The binder covers a patch of the putative bacterial sugar phosphate isomerase ywlF formed by two helical stretches and an adjoining loop. This surface mixes nonpolar side chains with charged groups and hydrogen-bonding partners. The binder, an 80-residue minibinder, meets it with helices 1 and 4. All structures and binding effects described here are predicted by computation, and none is measured in a laboratory.

Target sequence: MTEMTVVIGSDHAGFAMKEQICRYLQEKGYTVEDVGCQGTASCDYPDFALAVGEKIRSGQCRWGILICGSGVGMAIAVNKVPGVRAANVFDPAIAALAREHNDANVLTLGARFLSLAQACQIVEKFITTAFAGDRHARRVQKIAEIEQKFC

Starting binder sequence: SRLEKLIDMASDVLENKGIDPKEARELMEDFFKNHSFKNEEARQKAREYLSKKLKEYGLSEKEIKFILEDVFFFVDFYLN

Modelled complex:
């Protein structure tokens, strides 16, 4: 079952939160793959967005998590990877909607704007909320068609 | 133990805000030894105590608020 597999990445601003979320998820029984970065020295966030996106697109991991200062750059970058639907989220209710309505498969977080507790609550809600399907599946397919149009 | 994991996680929260690792661990060990979390009155007393201690490290009110949220989130995760 791939439902328990998570790939996580960050830039330097998200490093501490990434390490803590890894431990949190491991305690909950998830298999967590950490693609970096490795410390607080400055690094280029698109490199880690790409690494996470590749794992999600290939099906090696079920869930992606990307953390930077605001989460916005991570969402922009990883959404360039075909098949990725990334949501930048600051509230657990929005995490649920991203899953229910948008079938999001990557979550991006802003370390400068979230406590660790808030981030963990968002992650849990994201991973545990099922896609609603029905009319939402048609709309998600239209997103995929937009993506296909420019390949 | 679950208490040891709680102390580890709470200590990391403090260290990430710049508190010396040894001081962070000692503070969290003392905090969990001397406080109850079984009802809201006890939790509020614990929050007030920890807030006062954290001000001694020169942390802003916003930083202290986030630390308290994290510590009590992990109290619920590990102890309840």
């Amino acid at each position: 079952m791939t439902e328990m597999t998570v790939v996580i990445g960050s830039d330097h601003a998200g490093f501490a939160m990434k390490e803590q979320i890894c431990r949190y998820l491991q305690e909950k029984g998830y298999t967590v793959e950490d693609v970096g970065c490795q410390g607080t020295a400055s690094c280029d966030y698109p490199d880690f967005a790409l690494a996470v996106g590749e794992k999600i697109r290939s099906g090696q991991c079920r869930w992606g998590i990307l953390i930077c200062g605001s989460g916005v750059g991570m969402a922009i970058a990883v959404n360039k990877v075909p098949g990725v639907r990334a949501a930048n989220v600051f509230d657990p209710a929005i995490a649920a909607l991203a899953r229910e309505h948008n079938d999001a498969n990557v979550l991006t977080l802003g370390a400068r704007f979230l406590s660790l507790a808030q981030a963990c609550q968002i992650v849990e809600k994201f991973i545990t909320t099922a896609f609603a399907g029905d009319r939402h599946a048609r709309r998600v397919q239209k997103i995929a068609e937009i993506e296909q149009k420019f390949c | 133990s679950r208490l040891e994991k709680l102390i580890d996680m709470a200590s990391d929260v403090l260290e990430n805000k710049g508190i010396d690792p040894k001081e962070a661990r000692e503070l969290m060990e003392d905090f969990f030894k001397n406080h109850s979390f079984k009802n809201e009155e006890a939790r509020q007393k614990a929050r007030e105590y920890l807030s006062k201690k954290l001000k001694e490290y020169g942390l802003s009110e916003k930083e202290i608020k986030f630390i308290l949220e994290d510590v009590f989130f992990f109290v619920d995760f590990y102890l309840n």

Each mutant carries a single replacement and is compared with the template, the best design so far, which at first is the starting binder.

Q: Binder Asn16, on helix 1, forms a hydrogen bond with target Gln20. What does N16Y do?

A: The mutant is far inferior by the score, and it cannot be placed on the target with confidence. A bulky tyrosine probably cannot reproduce the hydrogen bond of a short amide in the space available.

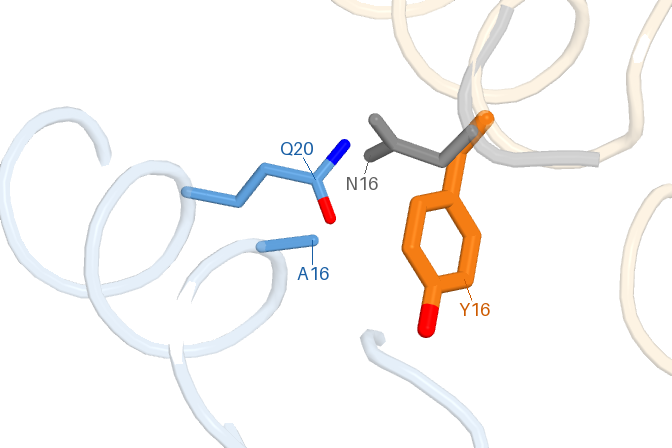
N16Y beside target Ala16 and Gln20, with the old side chain gray, the new one orange and target residues blue. In every panel, a dashed line is a polar contact in that particular model; the text goes by what most predictions agree on, which may be fewer bonds.

Q: On helix 4, binder Phe74 rests against target Leu116. How does F74Y fare?

A: It is predicted to bind much more weakly, and no reliable arrangement of the complex emerges. Tyrosine adds only a hydroxyl, which suggests that this spot lacks either room or a polar partner for it.

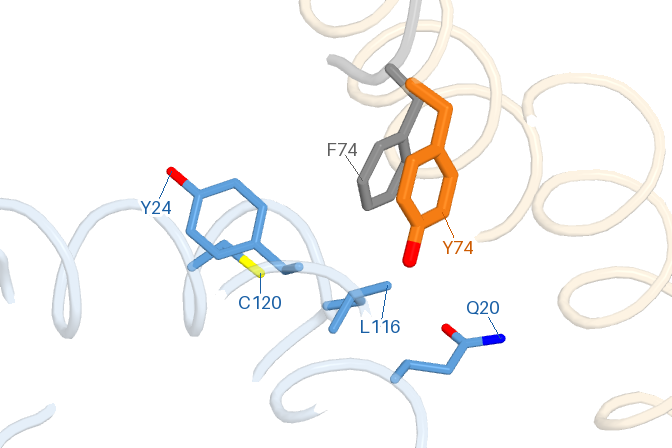
F74Y with target Gln20, Tyr24, Leu116 and Cys120.

Q: Binder Phe73, also on helix 4, nestles among target Tyr24, Ala117, Cys120 and Gln121. What follows from F73T?

A: The replacement is predicted to be strongly deleterious and leaves the binding mode uncertain. A small, polar threonine would likely leave much of the ring's space empty. The starting binder remains the template.

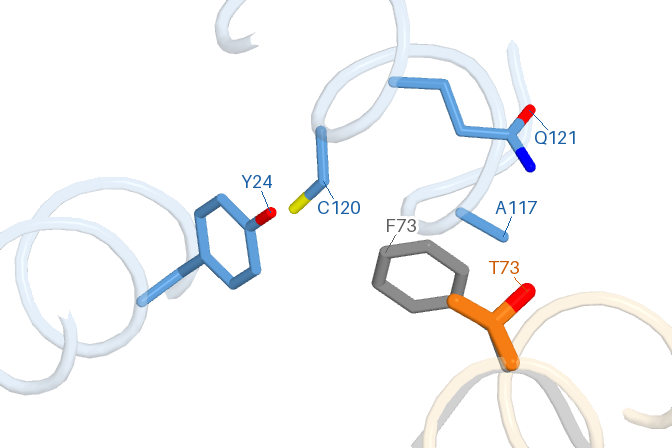
F73T laid onto the template's pose, with target Tyr24, Ala117, Cys120 and Gln121.

Q: Binder Ala10, on helix 1, has no consistent contact with the target. What is the effect of A10L?

A: This mutant is far superior by the score and becomes the template. Leu10 has no consistent target contact either, but helix 4 gains interactions: binder Phe66 meets target Phe113, binder Glu69 hydrogen-bonds to target Gln118, and binder Phe74 reaches target Tyr24. The larger side chain may improve packing within the binder and so adjust how its helices face the target.

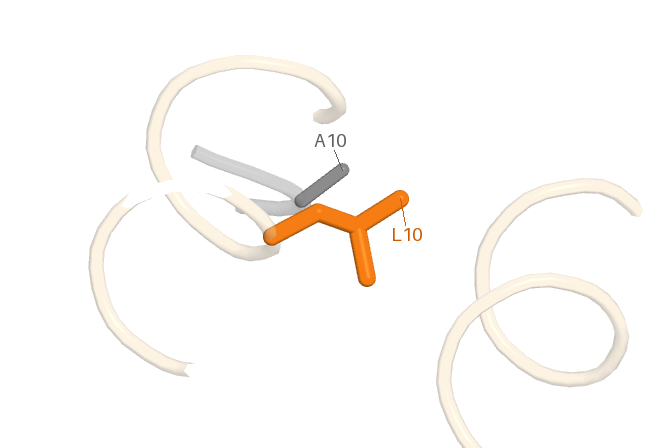
A10L, with no target residue near enough to draw.

Q: Binder Phe77, near the end of helix 4, lies against target Tyr24, Glu27 and Lys28. How does F77I compare?

A: Much weaker binding is predicted. Ile77 only grazes target Tyr24, and binder Glu69 loses its hydrogen bond to target Gln118. A short, branched side chain apparently cannot span the surface covered by the flat ring.

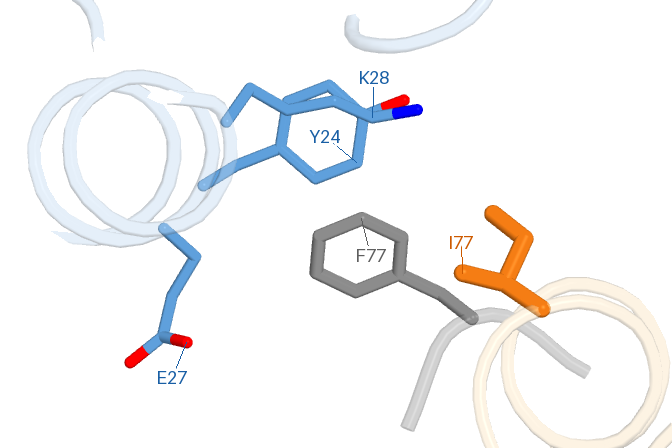
F77I with target Tyr24, Glu27 and Lys28.

Q: Binder Glu69, on helix 4, hydrogen-bonds to target Ser115 and Gln118. What happens with E69N?

A: By the score, the mutant is far inferior. Asn69 loses those bonds and merely brushes target Ala117. Binder Asp70 picks up a hydrogen bond to target Ser115 and binder Phe74 meets target Ala117, but binder Met9 leaves target Arg23, and binder Phe66 leaves target Phe113 and Leu114. Asparagine, shorter and uncharged, probably cannot hold this part of the interface in the same alignment.

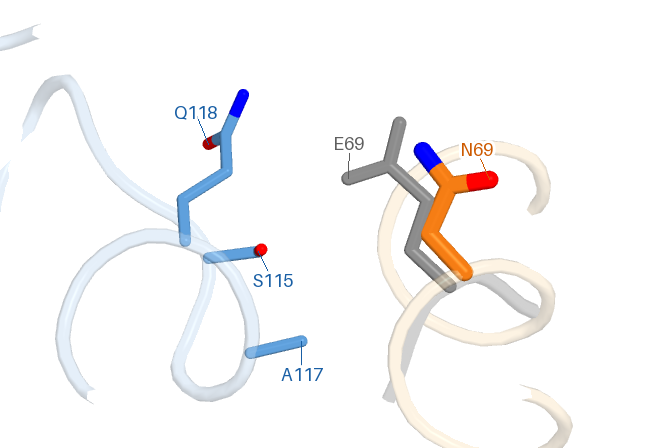
E69N with target Ser115, Ala117 and Gln118.

Q: Binder Lys17, on helix 1, makes no lasting contact with the target. How does K17R turn out?

A: The mutant is predicted to bind more tightly, so Arg17 joins Leu10 in the template. The arginine lightly touches target Leu114 and Ser115 in the loop, and the hydrogen bond from binder Asn16 to target Gln20, seen in the starting design, is regained. Its broad guanidinium group may help settle this edge, although such faint contact is only a partial explanation.

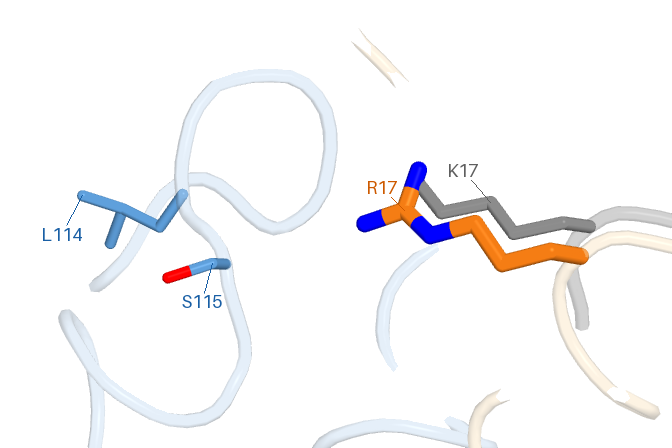
K17R with target Leu114 and Ser115.

Q: Binder Leu3, near the start of helix 1, has no regular partner on the target. What does L3R change?

A: It is predicted to be neutral and is not carried forward. Arg3 finds no regular partner either, which may be why a switch from nonpolar to charged matters so little.

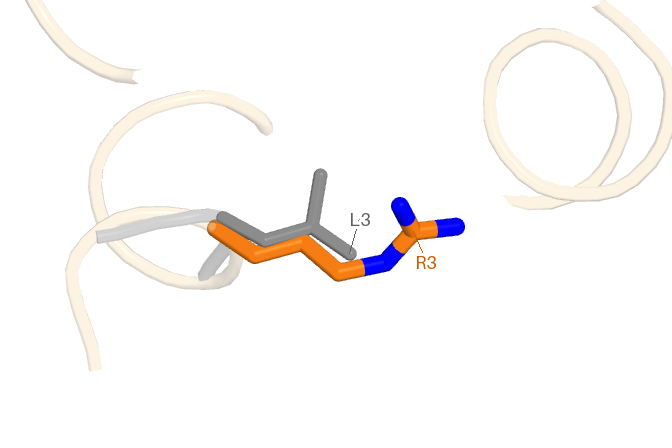
L3R, with no target residue close enough to show.

Q: Binder Phe77 still contacts target Tyr24, Glu27 and Lys28. What is predicted for F77Y?

A: The prediction is strongly deleterious. Tyr77 keeps only target Tyr24, while binder Lys5 loses its packing and salt bridge with target Glu27, and binder Met9 parts from target Gln20. New hydrogen bonds, from binder Lys62 to the backbone of target Arg112 and from binder Tyr78 to target Glu27, do not compensate. The added hydroxyl may keep the ring from seating as before.

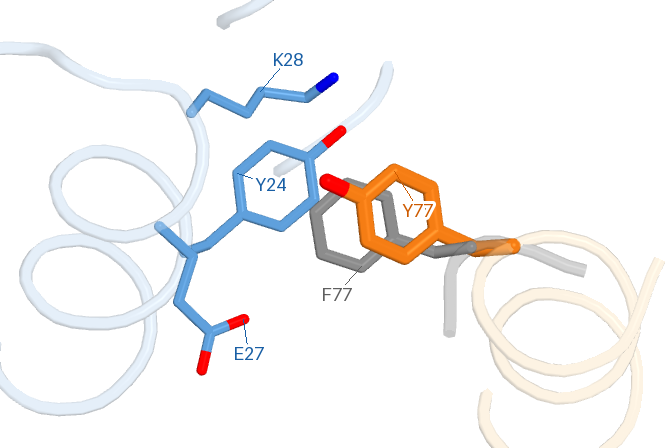
F77Y with target Tyr24, Glu27 and Lys28.

Q: What if F77W replaces the same binder phenylalanine, against target Tyr24, Glu27 and Lys28?

A: The mutant is predicted to bind much more weakly. Trp77 retains those partners, and binder Lys62 gains a hydrogen bond to the backbone of target Arg112. However, binder Lys5, Met9 and Phe73 lose their packing against target Glu27, Gln20 and Tyr24, respectively. The larger ring seems to keep its own contacts at the expense of others.

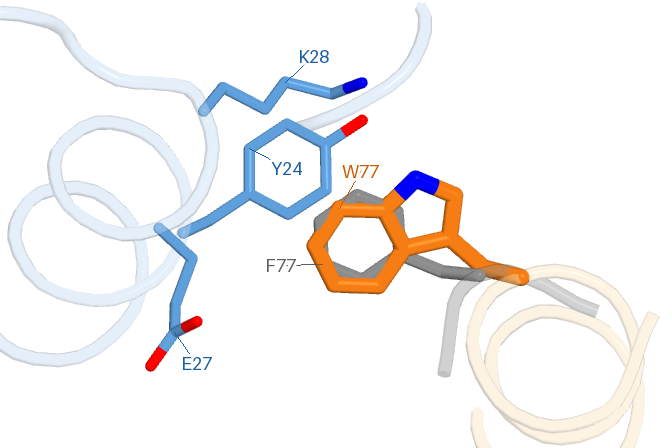
F77W with target Tyr24, Glu27 and Lys28.

Q: Binder Arg17 skims target Leu114 and Ser115. What does reversing its charge with R17E do?

A: The result is far inferior by the score. Glu17 has no stable target contact, and binder Asn16 loses both its packing against target Ala16 and its hydrogen bond to target Gln20. Arginine may therefore work by supporting its neighbor. Since it also outperforms lysine, positive charge alone is unlikely to explain the preference.

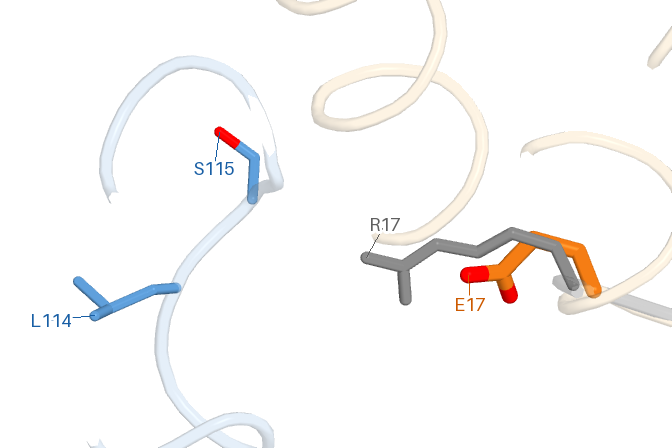
R17E with target Leu114 and Ser115.

Q: Binder Phe73 sits among target Tyr24, Ala117, Cys120 and Gln121. How does F73I perform?

A: Modelled binding is much weaker, with no dependable placement on the target. Nonpolar isoleucine fares poorly just as polar threonine does, suggesting that the site needs the reach and flat shape of the ring as well as its hydrophobicity.

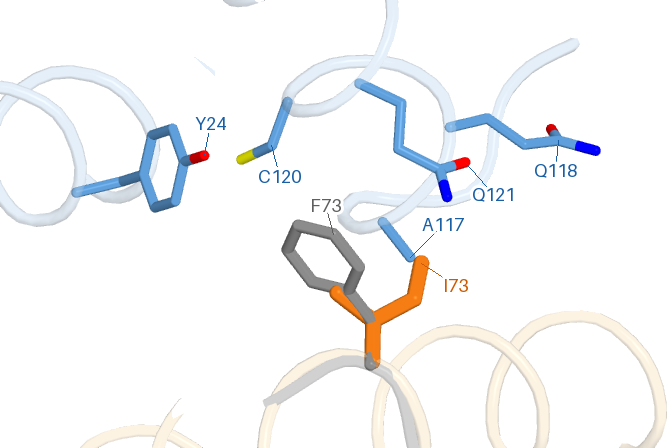
F73I laid onto the template's pose, with target Tyr24, Ala117, Gln118, Cys120 and Gln121.

Q: Binder Tyr78, on helix 4, leans on target Glu27. What comes of Y78F?

A: Mutant and template are about level by the score, and Tyr78 stays. Phe78 makes the same contact, although binder Met9 no longer rests against target Gln20. The hydroxyl appears dispensable here.

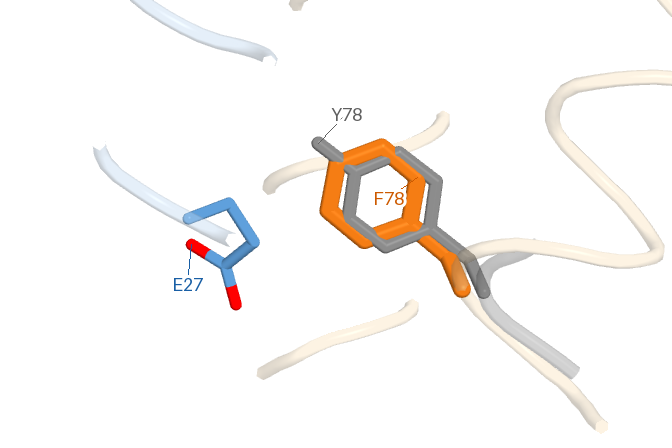
Y78F with target Glu27.

Q: In the template, binder Phe74 touches target Tyr24 and Leu116. What is the effect of F74I?

A: This replacement is predicted to be highly deleterious, and the complex is too uncertain for its contacts to be read. Isoleucine, branched close to the backbone, plausibly cannot fill the space that the ring occupies.

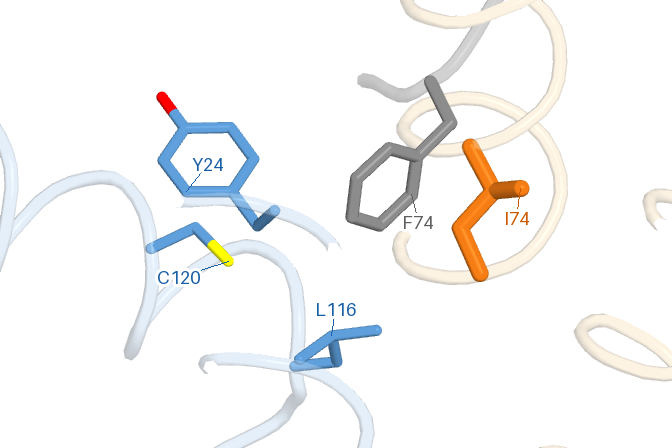
F74I with target Tyr24, Leu116 and Cys120.

Q: Binder Asp8, on helix 1, makes glancing contact with target Arg23. How does D8Q compare?

A: Predicted binding is essentially unchanged, and the template is kept. Gln8 touches target Arg23 just as lightly. A negative charge here seems to add little, perhaps because binder Asp12 already supplies a salt bridge to that arginine.

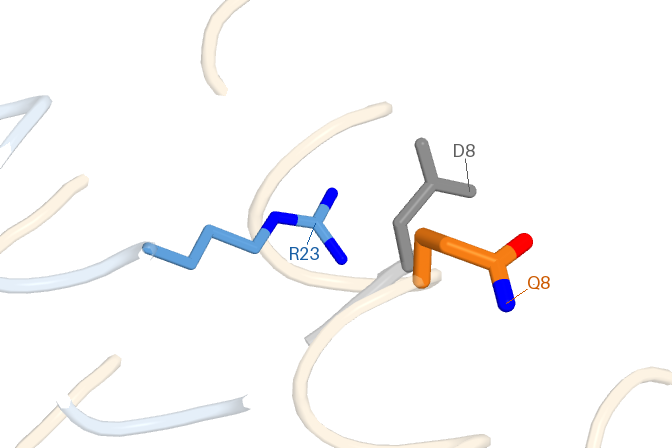
D8Q with target Arg23.

Q: Binder Phe74 lies against target Tyr24 and Leu116. What happens with F74W?

A: The mutant is far inferior by the score. Trp74 hydrogen-bonds to target Gln20 and presses against target Gln20, Arg23, Tyr24 and Leu116, but the binder shifts. Binder Asp70 and Tyr78 gain hydrogen bonds to target Gln20 and Glu27, respectively, and binder Phe73 meets target Leu116. Meanwhile, binder Lys5, Met9 and Asn16 lose their packing against target Glu27, Gln20 and Ala16. The large indole may wedge helix 1 out of place, so a side chain can gain contacts while the design as a whole suffers.

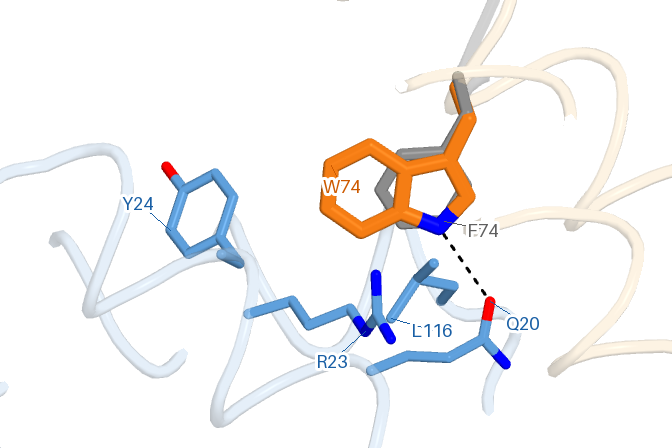
F74W with the old binder laid onto the new pose, beside target Gln20, Arg23, Tyr24 and Leu116.

Q: Binder Val13, on helix 1, is in light contact with target Gln20 and Leu116. What does V13T do?

A: The replacement is predicted to be beneficial and enters the template. Thr13 forms a hydrogen bond with target Gln20, although binder Phe74 loses its contact with target Tyr24. Threonine is close to valine in size and shape, so it probably gives the glutamine a polar partner without crowding it.

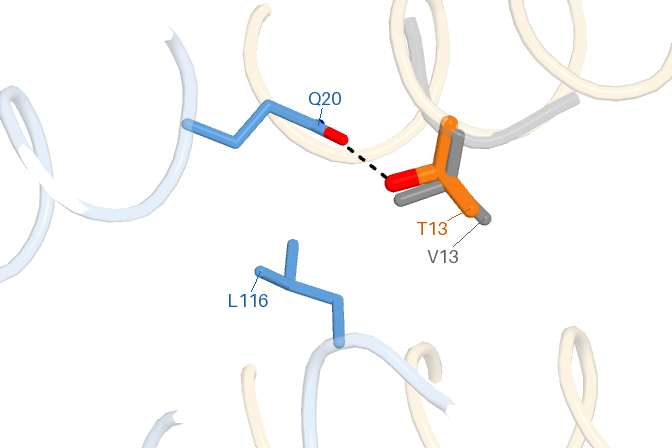
V13T with target Gln20 and Leu116.

Q: Binder Phe77 covers target Tyr24, Glu27 and Lys28 in this template too. How does F77L fare?

A: It is predicted to bind much more weakly. Leu77 scarcely reaches target Tyr24. Binder Tyr78 gains a hydrogen bond to target Glu27, but binder Lys5 loses its salt bridge and packing there, and binder Met9 separates from target Gln20. Leucine likely offers too little flat surface to stand in for the ring.

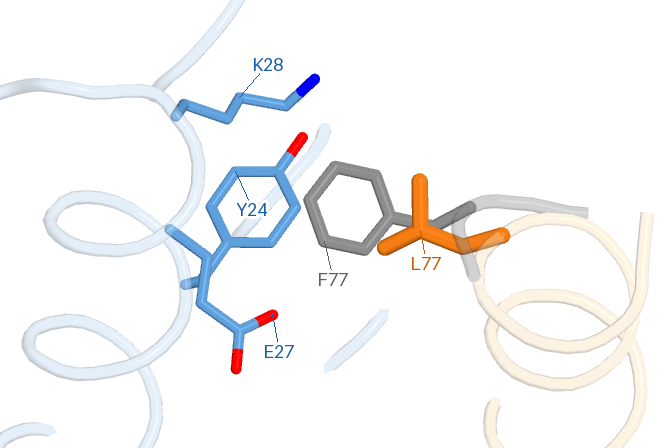
F77L with target Tyr24, Glu27 and Lys28.

The best design overall carries A10L, K17R and V13T. It is far superior to the starting binder by the score, and its interface is predicted with confidence.

Final binder sequence: SRLEKLIDMLSDTLENRGIDPKEARELMEDFFKNHSFKNEEARQKAREYLSKKLKEYGLSEKEIKFILEDVFFFVDFYLN

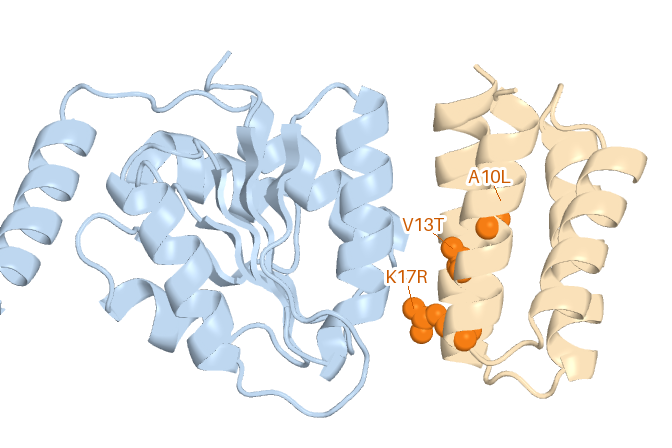
The whole final complex, with the target pale blue, the binder pale orange and the side chains that differ from the start as orange spheres.

Against this target, the predictions favor phenylalanine at binder positions 73, 74 and 77. Phe73 fits among target Tyr24, Ala117, Cys120 and Gln121, Phe74 covers target Leu116, and Phe77 spans target Tyr24, Glu27 and Lys28. Shape appears decisive: every smaller side chain tried at these positions is strongly disfavored, as are tyrosine and tryptophan at 74 and 77.

Around these rings, the predictions favor polar side chains of suitable length. Small ones, binder Thr13 and Asn16, hydrogen-bond to target Gln20, while the longer binder Glu69 reaches target Ser115 and Gln118. The model also pairs binder Lys5 and Asp12 in salt bridges with target Glu27 and Arg23, lays binder Phe66 against the target loop, and bonds binder Lys62 and Asp70 to the target backbone, though no mutant tests these residues directly.

Positions with little or no target contact matter too, with leucine favored at binder position 10 and arginine at 17. Binder positions 3, 8 and 78 tolerate the replacements tried. The predictions argue against resizing the central rings, putting a bulky aromatic at 16, placing an acidic side chain at 17, or trading the glutamate at 69 for a shorter, neutral residue.